Redesigning a minibinder for a hydrogenase maturation protease

The target is a hydrogenase maturation protease from Betaproteobacteria: MSAPFVILACGNPSRGDDALGPQLLARLDAWLRAEGLAESFALIEDFQFQIEHALDLEARRAALFIDAGTGTPAPFTLQPVLPDDTPGHSTHAIPPAAVLAVYRRVVGGEPPPAHVLCVRGERFELGTGLSPAAAAHLEAAWPSLRAFCHALLQSTADGGKA

The starting design is a 66-residue minibinder: PTLAERAEVERIFEQRVKDVKALKAKYGGDTPAIVTEVLLFHLPALRKNKASSQSVKELRQKLLAL

In silico complex, binder last:
């Protein structure tokens, strides 16, 4: 049986604070296993979100997208996201809203309720590790990510509120 | 997926290699955009035949290498 929840993280671990998503997902994986919760969450990692990630949303009760950026207020934001069919999926990473729009086209019907956890990053240079600021932002996001997962587990009918 | 579903995914994969080569030869241009558009057009059929997102990613990577 497939997991009722899916968590997708993107980022290039070789590019400084772009490692935020991958590192947070790795910490989440270890925590879910330690808590006996791993069967409830499908965890997916890629360098960037792509159209094929819409397939990972099928038959899920809820989804969470994790990324990093300079446009989000420090330390992080966690907000709902709705399908949005603005600009195409050329050579750029597509945003989570576009993945949800692909779901409508390919799977049909409405995608599961979804959120984006965006952690504030400061530097994205090739070959650097996390900046001290990004490491602090990751630590600040960690309790919220755990609380979000617990909230999903407590929902009964439709993925619930985060 | 069934053996028949797996065979259909492989047939779609082989045809998509030919499609990308033909589109690059005819129009040139941005290979990643061409690959994404070809995959998006066929994604409903791949889903119907139970292709995973990982298998579509692997196909995309092979198409980008053409």
């Amino acid at each position: 049986m497939s997991a009722p929840f899916v968590i997708l993280a993107c980022g290039n671990p070789s590019r400084g604070d772009d490692a935020l998503g991958p590192q947070l997902l790795a910490r989440l994986d270890a925590w879910l296993r330690a808590e006996g919760l791993a069967e409830s969450f499908a965890l997916i990692e890629d360098f960037q979100f792509q159209i094929e990630h819409a397939l990972d949303l099928e038959a899920r009760r809820a989804a969470l997208f994790i990324d990093a950026g300079t446009g989000t207020p420090a330390p992080f934001t966690l907000q709902p996201v709705l399908p949005d069919d603005t600009p195409g999926h050329s050579t750029h990473a597509i945003p989570p809203a576009a993945v949800l729009a692909v779901y409508r086209r390919v799977v049909g019907g409405e995608p599961p309720p979804a959120h984006v956890l965006c952690v504030r990053g400061e530097r994205f240079e090739l070959g650097t590790g996390l900046s001290p600021a990004a490491a602090a932002h990751l630590e600040a996001a960690w309790p919220s990510l755990r609380a979000f997962c617990h909230a999903l587990l407590q929902s009964t009918a439709d993925g619930g509120k985060a | 997926p069934t053996l028949a579903e797996r065979a259909e995914v492989e047939r779609i994969f082989e045809q998509r290699v030919k499609d990308v080569k033909a589109l690059k030869a005819k129009y040139g241009g941005d290979t990643p955009a061409i690959v994404t558009e070809v995959l998006l057009f066929h994604l409903p059929a791949l889903r119907k035949n139970k292709a995973s997102s990982q298998s579509v990613k692997e196909l995309r990577q092979k198409l980008l290498a053409l």

Every structure and outcome here is a computational prediction, with no laboratory measurement behind it.

The first step is Ala65→Lys, in the binder's third helix, where the alanine has no steady contact with the target. Predicted affinity is maintained. The lysine finds no partner either, which probably explains the indifference, and the starting design stays.

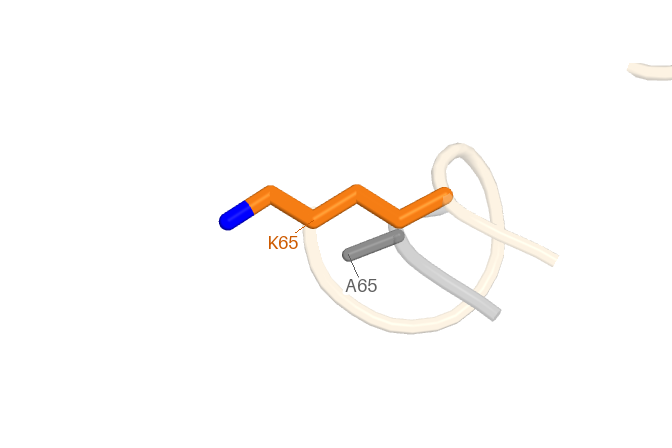
Ala65→Lys, with the old side chain gray and the new one orange; target residues, blue in these close-ups, are too distant to appear. These views use one predicted model apiece and draw its polar contacts as dashes; some don't hold up in repeat predictions, and the text doesn't count them.

Next comes Leu43→Arg + Arg60→Leu. Leu43, in the second helix, rests against the target's Ile51, Leu55 and Val106, while Arg60, in the third, lies against its Gln50 and forms a salt bridge with its Glu52. Versus the best design so far, the pair is predicted to bind far worse. No reliable bound arrangement emerges. Putting a charge on a greasy patch and removing a salt bridge could each be costly, and this step cannot separate them.

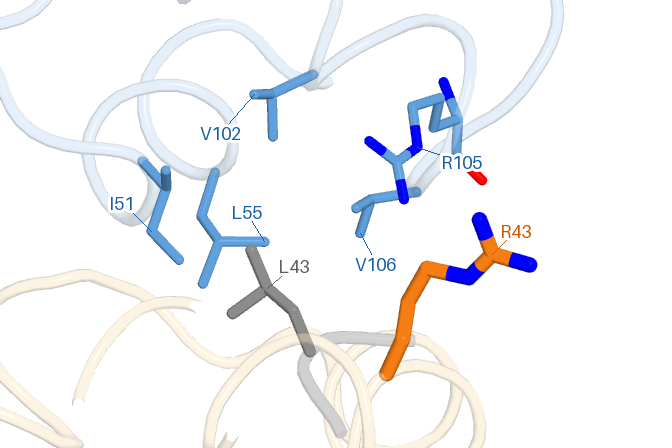
Leu43→Arg, overlaid on the earlier design's pose, beside target Ile51, Leu55 and Val106.

In Arg47→Thr + Lys57→Glu + Arg60→Asn, each original residue makes a salt bridge, to target Glu58, Asp46 and Glu52 respectively. Arg47 also leans on the target's Leu55, Val106 and Val107. The takeaway is that modelled binding deteriorates sharply. The binder has no dependable placement, plausibly because it has shed positive charge and gained a glutamate opposite an acidic surface.

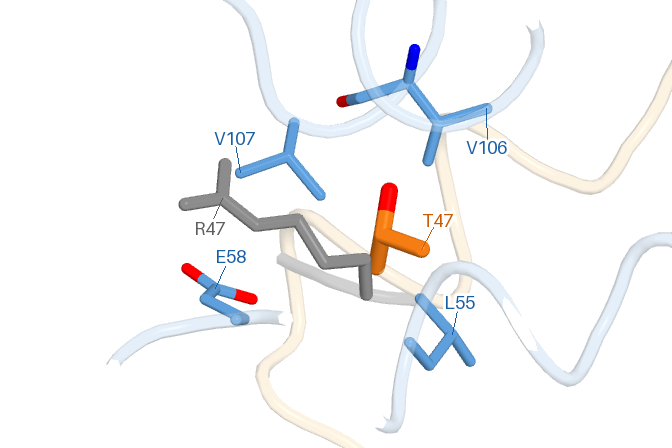
Arg47→Thr, overlaid on the earlier design's pose, with target Leu55, Glu58, Val106 and Val107.

Pro32→Ser + Arg60→Gln changes a second-helix proline that touches target Thr91, along with the arginine paired to Glu52. Applied to the best design so far, this strongly disfavors predicted binding. Ser32 hydrogen-bonds to the target's His92, but Gln60 only grazes its Gln50, Glu52 and His92. The lost salt bridge is a likely cause, though the serine may contribute.

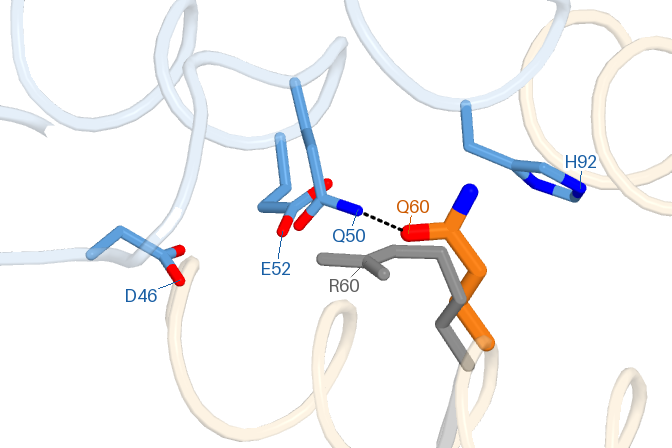
Arg60→Gln near target Asp46, Gln50, Glu52 and His92.

Leu39→Arg replaces a second-helix residue that only brushes target Ile51. The computed effect is highly unfavorable. The complex no longer settles into a credible arrangement. So faint a contact hardly explains this, but a long, charged side chain may be hard to accommodate beside the hydrophobic Ile51.

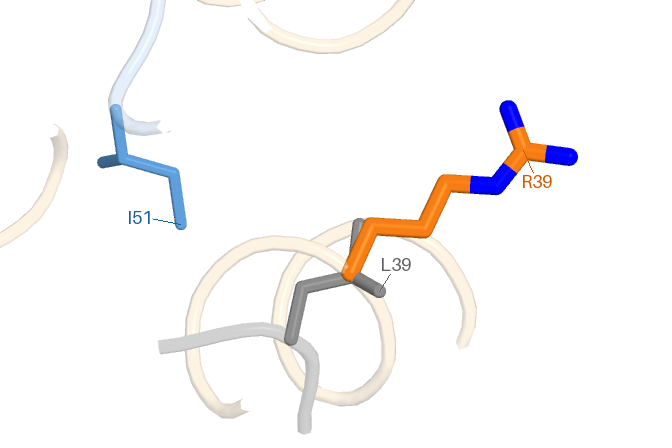
Leu39→Arg, overlaid on the earlier design's pose, next to target Ile51.

Arg47→Gln alters just the arginine that spans target Leu55, Val106 and Val107 and pairs with Glu58. Predicted affinity is maintained. Glutamine keeps those hydrophobic contacts and offers Glu58 a hydrogen bond instead, suggesting that this position can do without a positive charge. With no gain, the replacement is not kept.

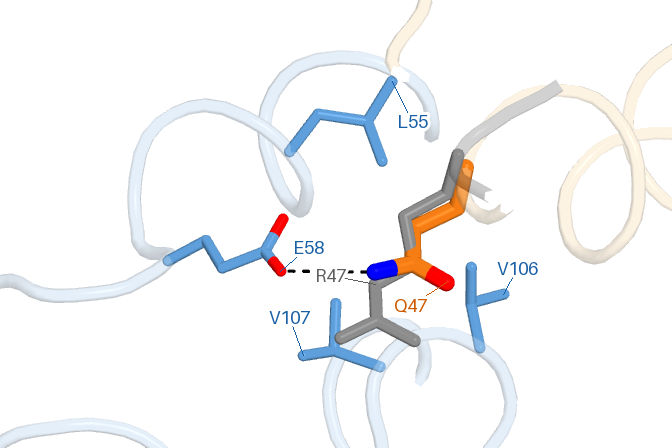
Arg47→Gln among target Leu55, Glu58, Val106 and Val107.

Leu39→Ile returns to the leucine at the fringe of target Ile51. This version is expected to bind about as well as the best design so far, which stays in place. Isoleucine sits more snugly against Ile51, and its tolerance, unlike arginine's, fits a preference for nonpolar side chains here.

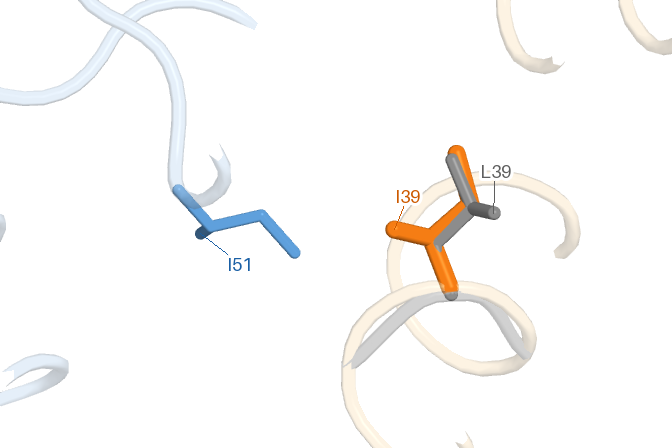
Leu39→Ile beside target Ile51.

The next step is Arg47→Gln + Ser53→Asn + Lys57→Tyr. Besides the arginine paired with target Glu58, it changes Ser53, which touches target Glu52 and hydrogen-bonds to Asp56, and Lys57, the partner of target Asp46. Modelled binding deteriorates badly, and no trustworthy complex forms. Since Gln47 is tolerated alone, suspicion falls on the two third-helix replacements, which may disrupt the polar pairing with the target's acids.

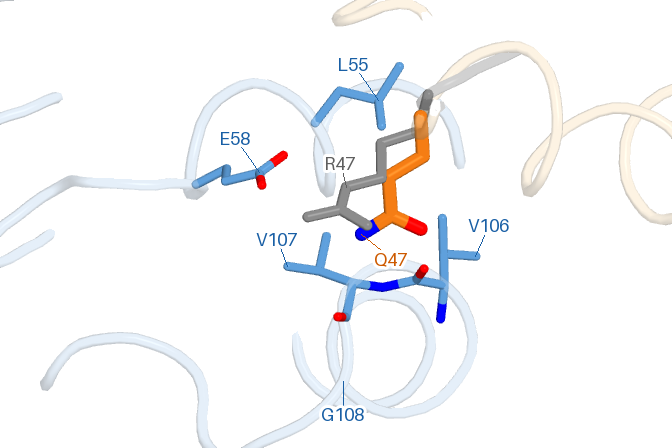
Arg47→Gln, overlaid on the earlier design's pose, near target Leu55, Glu58, Val106 and Val107.

Arg60→Tyr changes only the residue that meets target Gln50 and Glu52. The replacement heavily disfavors predicted binding, leaving the binder's position uncertain. Tyrosine is large and can hydrogen-bond, but it cannot balance the charge on Glu52. This isolates Arg60 as important, probably for its salt bridge.

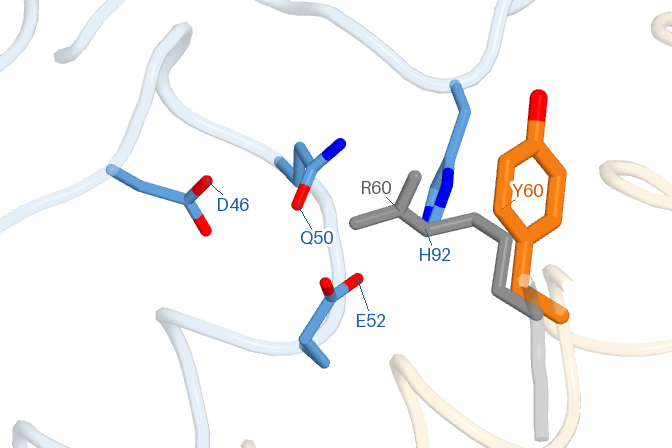
Arg60→Tyr with target Asp46, Gln50, Glu52 and His92.

In Leu40→Tyr + Val56→Ile + Lys57→Arg, the leucine starts out against target Ile51, Val102 and Arg105, the valine against Glu52, and the lysine paired with Asp46. The calculation shows essentially no effect. Tyr40 keeps the leucine's neighbors and adds a hydrogen bond to Arg105, and Ile56 still touches Glu52. Arg57 shifts to target Glu52 and His53 and forms a salt bridge with Asp56, while binder Ser53 stops resting on Glu52. Gains and losses may cancel, and the set is not adopted.

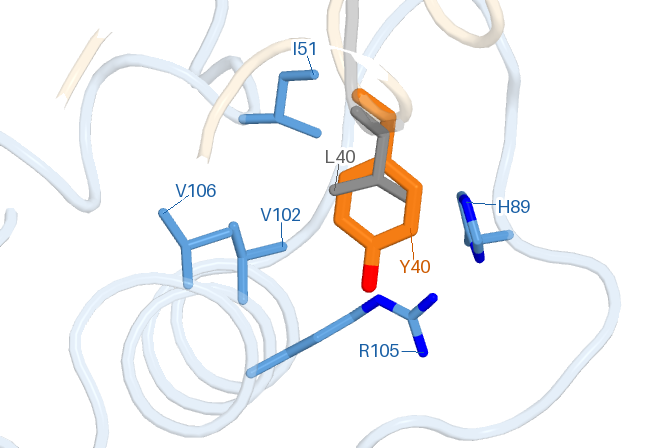
Leu40→Tyr near target Ile51, Val102 and Arg105.

Ser52→Asp sits in a binder loop, where the serine just skims target Leu55. Predicted affinity is about the same. The aspartate is equally peripheral, so its charge presumably matters little, and the starting design remains the best so far.

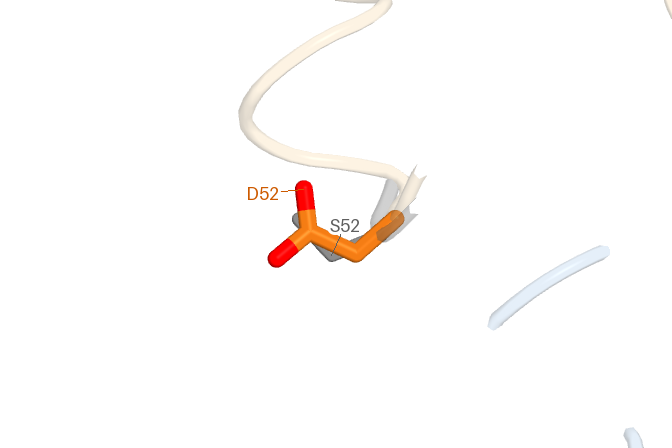
Ser52→Asp, with no target residue near enough to draw.

Ala33→Leu + Arg47→His pairs a second-helix alanine that grazes target Ser90 and Thr91 with the arginine bridging to Glu58. Versus the best design so far, it is predicted to bind better, and both replacements are carried forward. His47 lies against target Leu55, Glu58, Val106 and Val107, hydrogen-bonding to Glu58 and to the backbone of Val106. Leu33 only skims target Thr91 and His92, and binder Leu43 loses touch with Leu55. A ring that combines packing with hydrogen bonding may suit this mixed surface, but neither replacement is tested alone.

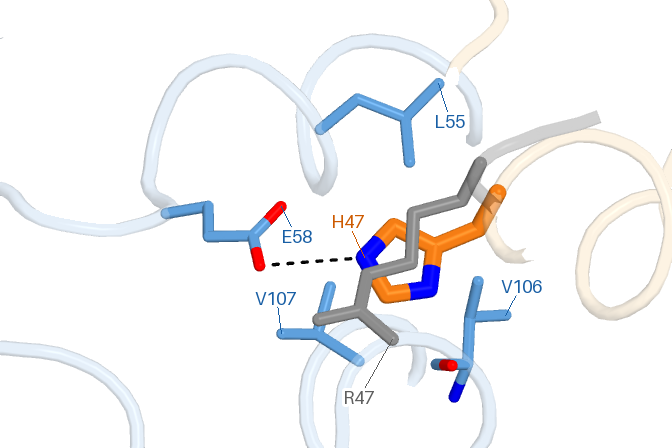
Arg47→His with target Leu55, Glu58, Val106 and Val107.

Phe41→Lys changes a second-helix residue with no lasting target contact. Here, modelled binding improves, and the lysine is kept. It makes no steady contact either, so the interface offers no explanation. Extra positive charge facing an acidic target is one possibility.

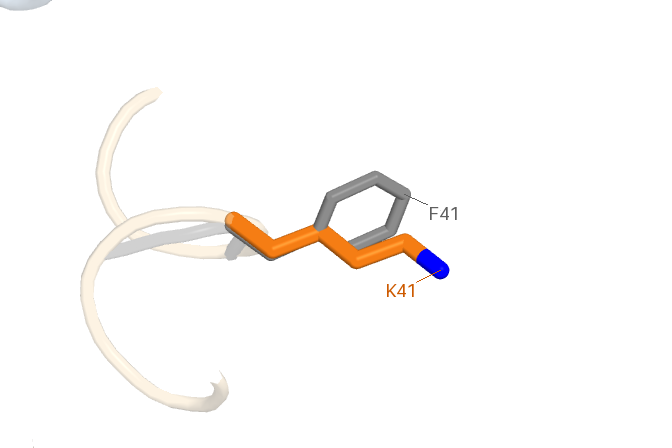
Phe41→Lys, with no target residue close enough to show.

Leu39→Glu + Leu43→Arg involves the leucine that brushes target Ile51 and the one now resting on Ile51 and Val106. The pair strongly disfavors computed binding. No convincing complex results, probably because charged groups are poorly suited to this hydrophobic patch, though the blame cannot be divided.

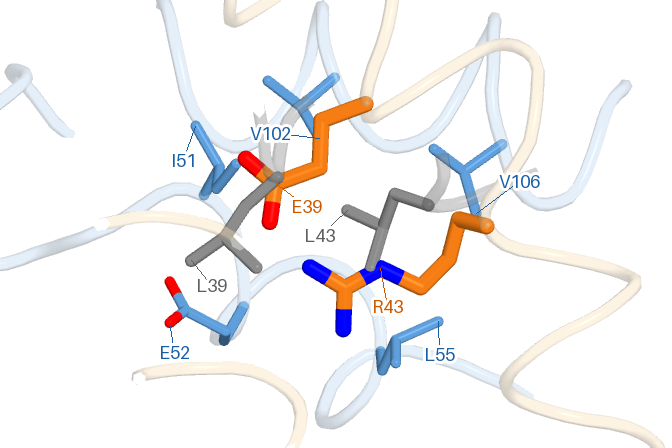
Leu39→Glu + Leu43→Arg near target Ile51, Leu55 and Val106.

Arg60→Phe again replaces the partner of target Gln50 and Glu52. The prediction is very unfavorable. Phenylalanine settles against target Ile51 and His92, and binder Thr36 also reaches His92, but the salt bridge is gone. New packing apparently cannot make up for it, in line with the tyrosine result.

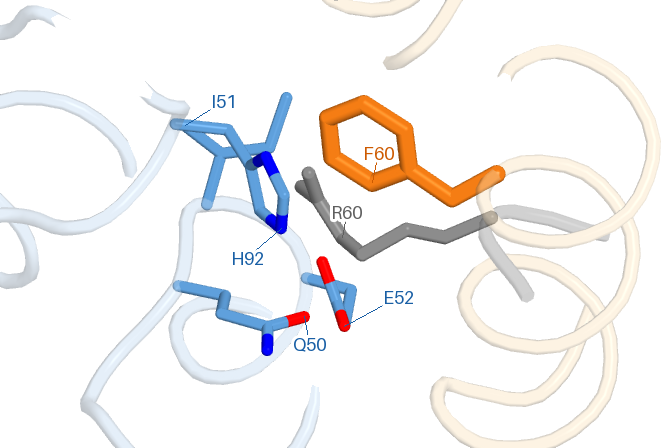
Arg60→Phe among target Gln50, Ile51, Glu52 and His92.

Leu39→Val + His47→Ile + Arg60→Asn changes the leucine near target Ile51, the histidine bonded to Glu58 and Val106, and the arginine paired with Glu52. Predicted affinity worsens greatly, with no well-defined binding mode. Losing Arg60 may be enough, though isoleucine also lacks the histidine's hydrogen-bonding groups.

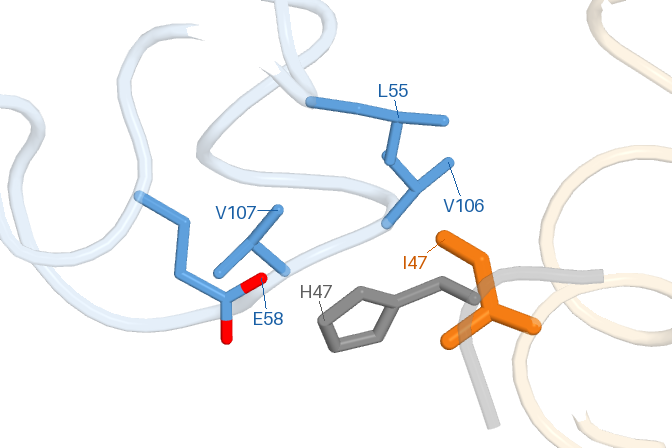
His47→Ile beside target Leu55, Glu58, Val106 and Val107.

Ala4→Glu + Lys21→Ile + Ser55→Thr changes two residues in the binder's first helix and one in its third, none in steady contact with the target. This design is predicted to bind better than the best so far, and all three are kept. The new residues make no steady contacts either, so the gain is unexplained and belongs to the group as a whole.

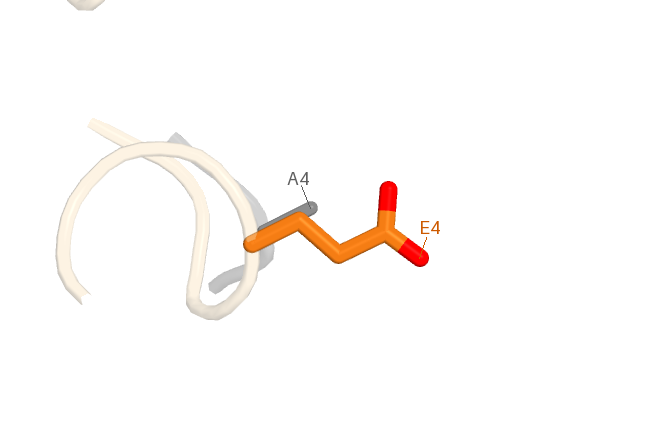
Ala4→Glu, with no target residue within drawing range.

The best design overall carries Ala4→Glu + Lys21→Ile + Ala33→Leu + Phe41→Lys + Arg47→His + Ser55→Thr. It is predicted to bind far better than the starting design, with a confidently modelled interface: PTLEERAEVERIFEQRVKDVIALKAKYGGDTPLIVTEVLLKHLPALHKNKASSQTVKELRQKLLAL

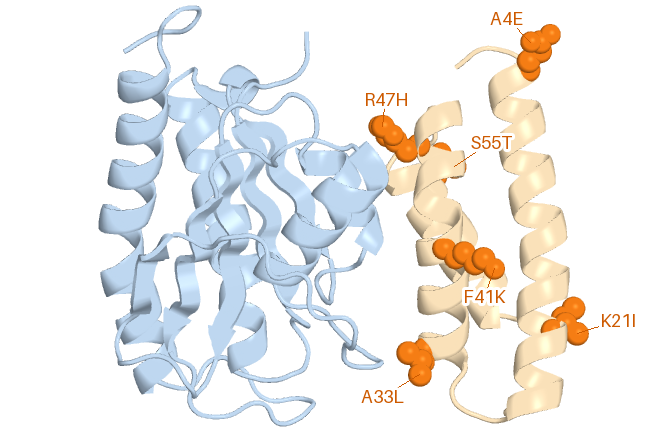
The final complex, with the target pale blue, the binder pale orange and the side chains that differ from the start as orange spheres.

For this target, the predictions favor a hydrophobic patch flanked by polar partners. Binder Leu40, Leu43 and Pro44 cover the target's Ile51, Val102 and Val106. Position 39 accepts leucine or isoleucine, and every design with a charge at 39 or 43 fares far worse. Position 47 suits a side chain that can both lie against target Leu55, Val106 and Val107 and bond to Glu58. Arginine and glutamine do so, as does the histidine in the best design.

On the third helix, the predictions favor Ser53 bonded to target Asp56, a nonpolar residue at 56 against Glu52, and lysine or arginine at 57 to meet a target aspartate. The clearest preference is for Arg60 opposite Glu52, since every design without it falls far behind. Avoid trading that salt bridge for aromatic packing or a neutral polar group. Positions away from the interface are also worth exploring, as they supply predicted gains that the contacts do not explain.